Target, CDP-paratose 2-epimerase from Chloroflexota: MNSQTLVNSPLEKSFNFFANAGNLDRITPPWLRFKIITKTPIMMSRGTEIQYRLKIHRVPVSWTSEIALWEPPVRFVDRQLAGPFKYWNHLHQLSEDGAGRTLITDQVEYRVPFGKFAHSIFVGNDLLKIFEFRNQEVEKILS

Starting nanobody, numbered sequentially along its chain: DVQLQASGGGSVQAGGSLRLSCVASQNLSIFNILGWYRQVPGSQRERVALIDDRETTYAGSVEGRFTISRDNAKNSIYLQMNNLKPEDSAVYYCRAGGRGSYWGQGTQVTVSS

In silico complex, binder last:
């Protein structure tokens, strides 16, 4: 899954927004009931682990992520260490557009667990809605 | 309920080798991620090696010297540690991630110069 948004904010300021893990709930849809469990503030670096709770279709879900790559101010990767996916890898890429704005690219590679109700189309539609909300909020905040 | 039992630690001279083992109480296929971490007193645990569906990741300090592997028939995860250095001395913990995150109880590795 790929998603992009262009924000009216310089590269370093835009990256620093994502570098503050406390900002994650501002860009996560309210219907997910997102809550960071790891005590904030969180020092972001390679190897940092962050625990969350969510509700996906009214089912409580625990999630543990690791920052697998940390290359400020241009990219970082978070991956699932425990959670609802068989595999989850999220690349965040930031680049300047030559006009003082920042292009934010999200690339998510995921695999759903085997099961009767685990269909990629339902997960894909949920992810589209989540990233639409995220992009709208990020554009507002980084303006 | 998931239990992980780590073993294979011990004392060895620099340049030596050790093989760590970790036996899971359940089939390894239920886990999304398997790995080894280490901790020295007063420091946070650090990732040594991690394996998932797509790739194997090593800490830079151990790359080329350590190899993670698994044997699904024995529900076991291994860490082959070659060319050991004194800075490799630590308690080594195996980890498995699935619906939850699970840790072994640790095995001590001591490398003397």
């Amino acid at each position: 899954m790929n998603s992009q948004t262009l924000v009216n904010s310089p590269l370093e300021k835009s990256f620093n927004f994502f570098a503050n893990a406390g900002n994650l709930d501002r860009i996560t849809p309210p219907w997910l009931r997102f809550k960071i469990i790891t005590k904030t503030p969180i020092m972001m670096s390679r190897g940092t682990e962050i625990q969350y709770r969510l509700k996906i279709h009214r089912v409580p879900v625990s999630w543990t992520s690791e920052i697998a790559l940390w290359e400020p101010p241009v990219r970082f990767v978070d991956r699932q260490l425990a959670g609802p996916f068989k595999y989850w890898n999220h690349l965040h890429q930031l680049s300047e557009d030559g006009a003082g704005r920042t292009l934010i690219t999200d690339q998510v590679e995921y695999r759903v667990p085997f099961g009767k109700f685990a269909h990629s189309i339902f997960v894909g539609n949920d992810l589209l809605k989540i990233f639409e909300f995220r992009n709208q909020e990020v554009e507002k905040i980084l303006s | 309920d998931v239990q992980l039992q780590a073993s294979g630690g011990g004392s060895v001279q620099a340049g030596g080798s050790l093989r760590l083992s970790c036996v899971a109480s359940q089939n390894l296929s239920i886990f999304n991620i398997l790995g080894w971490y280490r901790q020295v007193p007063g420091s946070q645990r650090e990732r040594v090696a991690l394996i998932d569906d797509r790739e194997t990741t090593y800490a830079g300090s151990v790359e080329g010297r350590f190899t993670i592997s698994r044997d699904n028939a024995k529900n076991s995860i291994y860490l082959q540690m070659n060319n050991l250095k004194p800075e490799d001395s630590a308690v080594y913990y195996c980890r498995a991630g699935g619906r939850g995150s699970y840790w072994g109880q640790g095995t001590q590795v001591t490398v003397s110069s």

All structures and outcomes described here were computed with a structural model, and are plausible predictions untested by experiment.

## Step 1: L50->R/D52->N

The CDR2 substitutions L50->R/D52->N lowered predicted affinity, and the starting design remained the baseline. Binder L50 had grazed target E66, R79 and L81, while binder D52 had rested against target Y87. The variant could not be placed reliably. Adding a positive charge and removing a negative one near target R79 may have caused repulsion.

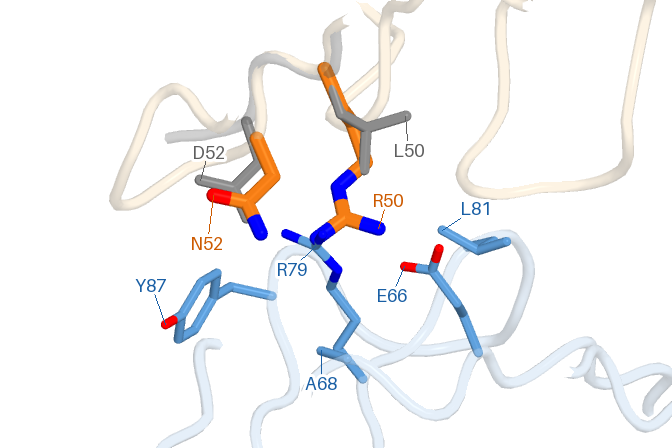
L50->R/D52->N overlaid on the earlier pose, with old side chains gray, new ones orange, and target E66, A68, R79, L81 and Y87 blue. In every panel, a dashed line is a polar contact in that particular model; the discussion ignores those that don't recur across predictions.

## Step 2: I30->D/G98->K

With I30->D/G98->K, the nanobody was predicted to bind more tightly and became the baseline. Position 30 in CDR1 had no persistent target contact before or after, and position 98 in CDR3 kept its backbone hydrogen bond to target G83. The contacts did not explain the gain.

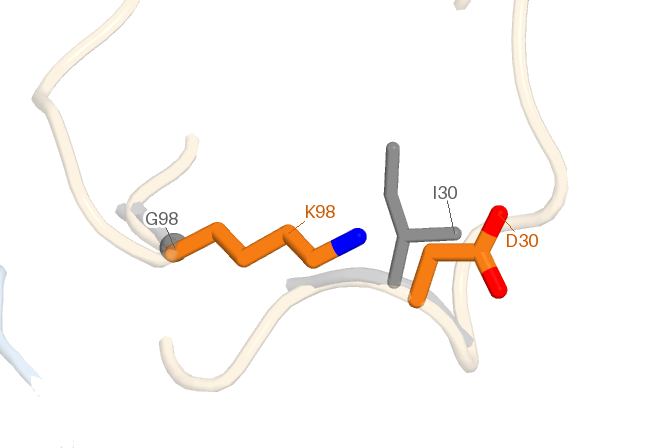
I30->D/G98->K, with no target residue near enough to show.

## Step 3: R54->S/G97->R

Predicted affinity was far lower after R54->S/G97->R, which was discarded. In CDR2, R54 had lain against target Y87 and formed a salt bridge with target E109. In CDR3, G97 had just reached target L81. No dependable binding mode emerged. Serine was probably too short to replace arginine's contacts, and a new charge may have been unwelcome beside the hydrophobic leucine.

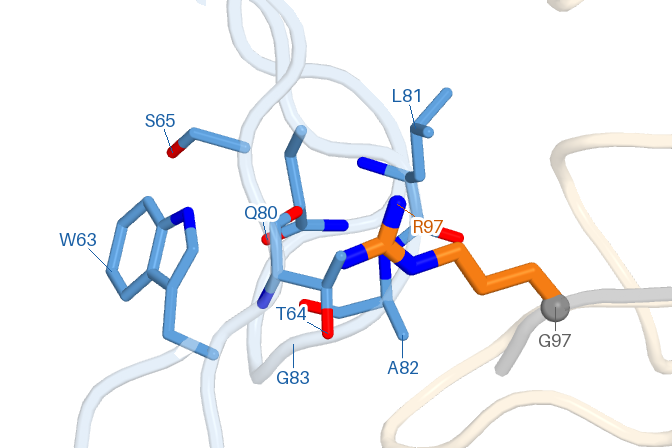
G97->R overlaid on the earlier pose, near target W63 to S65 and Q80 to G83.

## Step 4: L50->H/R99->W

The L50->H/R99->W variant was predicted to bind far more weakly and was dropped. Binder L50 had packed against target L81, and R99 in CDR3 had skimmed target P60, S62, A82 and G83. The variant's placement was uncertain, so neither new ring could be blamed individually.

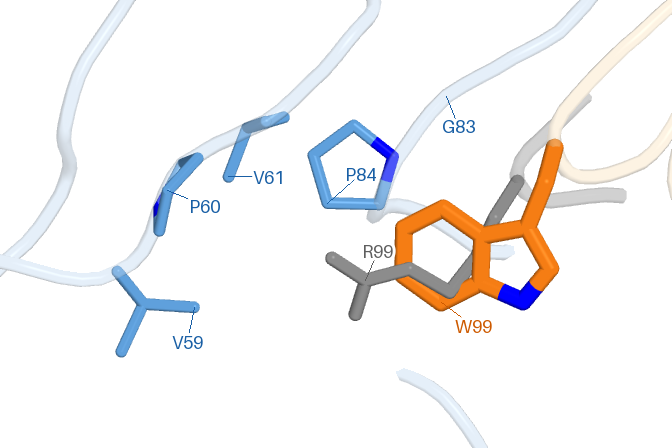
R99->W with target V59, P60, V61, G83 and P84.

## Step 5: S29->L/G97->F

S29->L/G97->F gave far lower predicted affinity, leaving the baseline unchanged. S29 in CDR1 had made a backbone-mediated hydrogen bond to target K86, and binder G97 had lightly touched target L81. Both positions became larger and more hydrophobic, but without a reliable pose the cause of the loss was unclear.

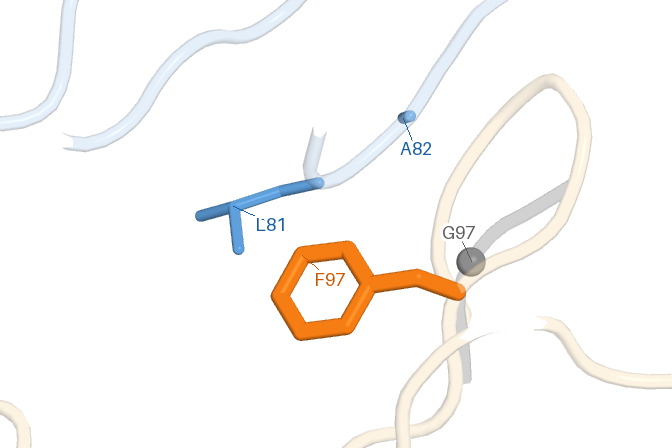
G97->F with target L81 and A82.

## Step 6: E55->G/G97->F

Predicted affinity was higher with E55->G/G97->F, and both substitutions were kept. Glycine at CDR2 position 55 gave up a salt bridge to target R79, while binder F97 packed against target L81, which glycine had hardly reached. In the nanobody framework, Y37 gained a hydrogen bond to target E49, and R47 settled against target E66.

Covering the leucine with an aromatic ring plausibly outweighed the lost ion pair, although neither substitution was tested alone. Since phenylalanine fitted here, the loss in step 5 probably arose from S29->L or from that particular pairing.

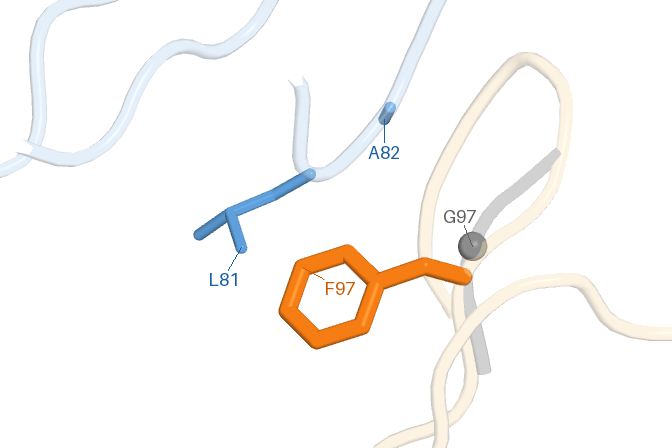
G97->F beside target L81 and A82.

## Step 7: L50->H/R99->W

Applied to the current baseline, L50->H/R99->W raised predicted affinity and was carried forward. Binder L50 had only brushed the target in this baseline, whereas H50 hydrogen-bonded to target R79 and lay against target L81. Binder R99 had made a backbone hydrogen bond to target G83, and W99 brought packing against target P84, a favorable pairing of aromatic ring and proline. Binder R47 lost its packing on target E66 but also moved clear of the like-charged target R79, and binder T57 lost its hydrogen bond to that arginine.

The same pair had been strongly unfavorable in step 4. Its effect therefore depended on E55->G/G97->F, which may have seated the loops so that the new rings could fit.

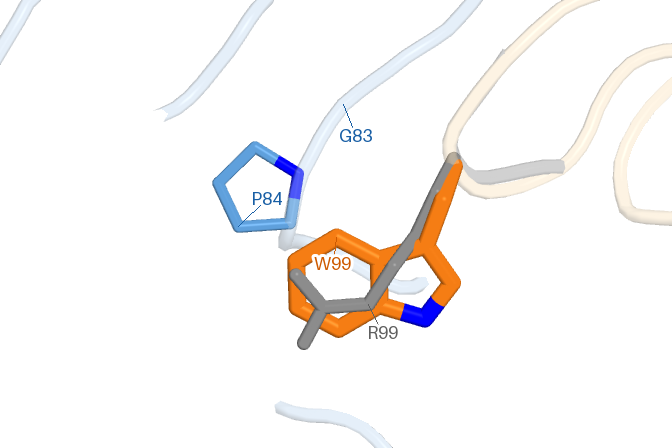
R99->W with target G83 and P84.

## Step 8: F97->Y

F97->Y alone made predicted affinity far lower and was rejected. Binder F97 had covered target L81, but the tyrosine variant had no trustworthy pose. The only addition was a hydroxyl, which may have lacked room or been buried without a hydrogen-bond partner.

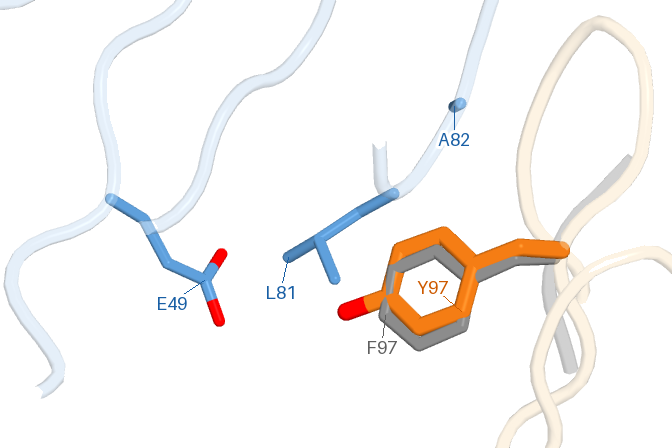
F97->Y with target E49, L81 and A82.

## Step 9: D52->W/W99->H

The nanobody carrying D52->W/W99->H was predicted to bind much more weakly, so the baseline stood. Binder D52 had by now formed a salt bridge with target R79, and binder W99 had rested on target P84. The variant could not be positioned with confidence. Replacing the acid with a bulky neutral ring, shrinking the ring beside the proline, or both could have been responsible.

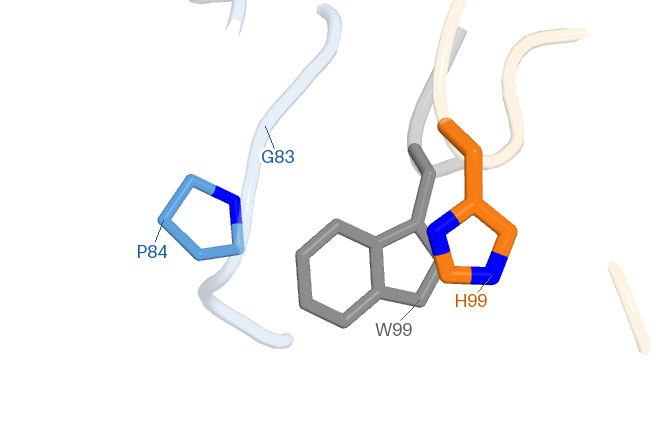
W99->H overlaid on the earlier pose, with target G83 and P84.

## Step 10: D53->G

Predicted affinity was lower for D53->G, which was not kept. D53 in CDR2 had formed a salt bridge with target R111, whereas glycine made no lasting contact. This suggested that the charge pair was useful, though added loop flexibility may also have mattered.

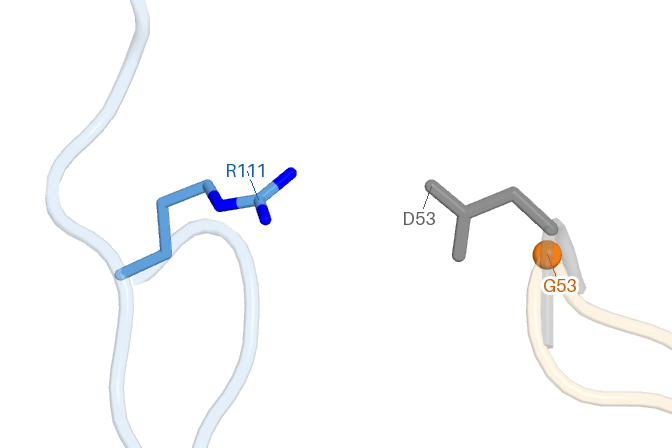
D53->G with target R111.

## Step 11: S29->D/I33->E

S29->D/I33->E, both in CDR1, sharply lowered predicted affinity and was set aside. Binder S29 had only grazed target K86 in this baseline, while binder I33 had packed against target L81. No reliable pose was found. Placing a carboxylate against leucine was a likely cost, but its effect was not separated from that at position 29.

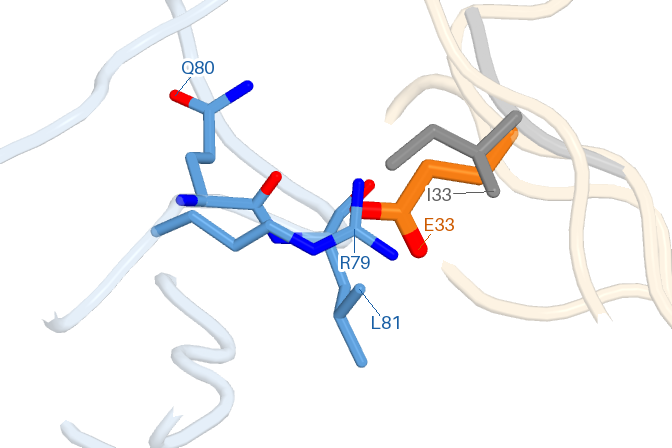
I33->E overlaid on the earlier pose, with target R79, Q80 and L81.

## Step 12: G100->N

After G100->N in CDR3, the design was predicted to bind more tightly and became the baseline. Glycine and asparagine both made only marginal contact with target A82, so the contacts offered no explanation. Replacing glycine may have steadied the loop.

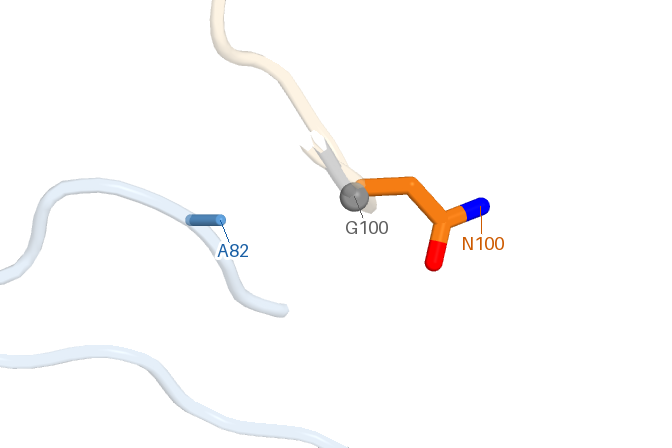
G100->N with target A82.

## Step 13: L34->M

L34->M left predicted affinity essentially unchanged and was not adopted. Neither side chain at this CDR1 position consistently touched the target, in keeping with a conservative exchange outside the interface.

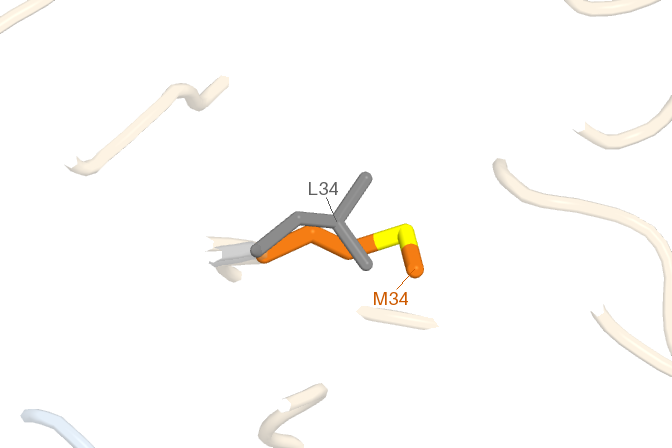
L34->M, with no target residue near enough to show.

## Step 14: I33->V/N100->Y

The I33->V/N100->Y variant was predicted to bind about as tightly as the baseline, which was retained. Binder V33 preserved hydrophobic packing against target L81, and binder Y100 still only skimmed target A82. Binder S29 and F31 gained backbone-mediated hydrogen bonds to target K86 as binder N32 lost its bond to that lysine, and binder H50 gained one to target E66. The extra hydrogen bonds brought no evident net benefit.

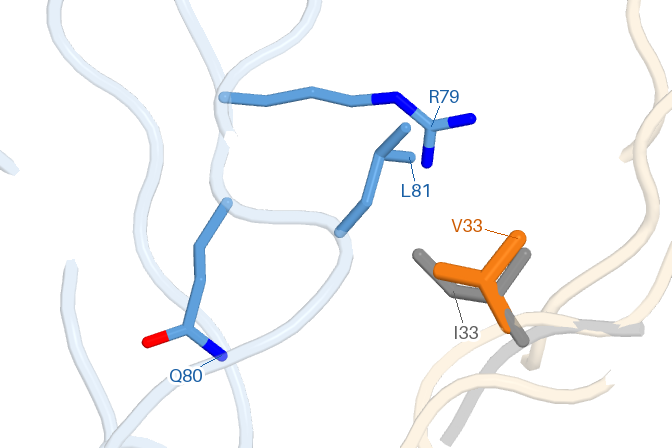
I33->V with target R79, Q80 and L81.

## Step 15: S29->L/N100->Y

Far lower predicted affinity followed S29->L/N100->Y, and the pair was discarded. Binder S29 and N100 had made only glancing contacts with target K86 and A82, respectively, and the variant had no dependable pose. Because Y100 was tolerated in step 14 and L29 also featured in step 5, leucine was the likelier cause. It may have disturbed the shape of CDR1.

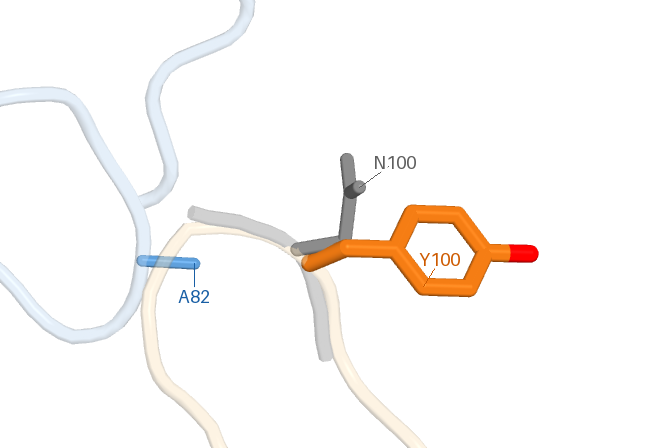
N100->Y overlaid on the earlier pose, with target A82.

## Final design and target preferences

The best design came from step 12 and carried I30->D/L50->H/E55->G/G97->F/G98->K/R99->W/G100->N. Its predicted affinity was far higher than that of the starting nanobody, and its interface was modelled with moderate confidence.

Final sequence: DVQLQASGGGSVQAGGSLRLSCVASQNLSDFNILGWYRQVPGSQRERVAHIDDRGTTYAGSVEGRFTISRDNAKNSIYLQMNNLKPEDSAVYYCRAFKWNSYWGQGTQVTVSS

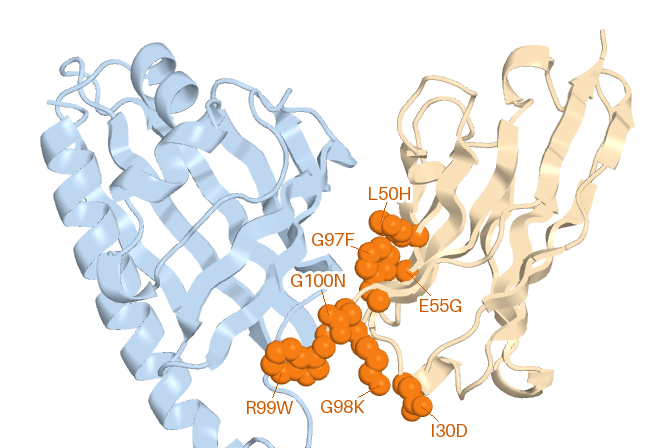
The final complex, with the target pale blue, the binder pale orange, and side chains that differ from the start as orange spheres.

The predictions favored a binder that surrounded target L81 with phenylalanine at 97, a branched hydrophobic residue at 33, and histidine at 50, which also hydrogen-bonded to target R79. The binder backbone at 98 and 99 bonded to target G83, and tryptophan at 99 covered target P84. The binder's H50/W99 pair helped only once G55 and F97 were present.

Around this core, the favored design matched the target's charges, with aspartates at 52 and 53 for target R79 and R111, and arginines at 47 and 95 for target E66 and E49. Binder N32, Y37 and R54 engaged target K86, E49 and Y87, respectively. Of these surrounding positions, only 53 was tested alone.

The predictions disfavored tyrosine at binder position 97 and glycine at 53. Less certainly, because they came in pairs, they also argued against charges at 33 or 97, leucine at 29, arginine at 50, serine at 54, histidine at 99, and loss of the acid at 52.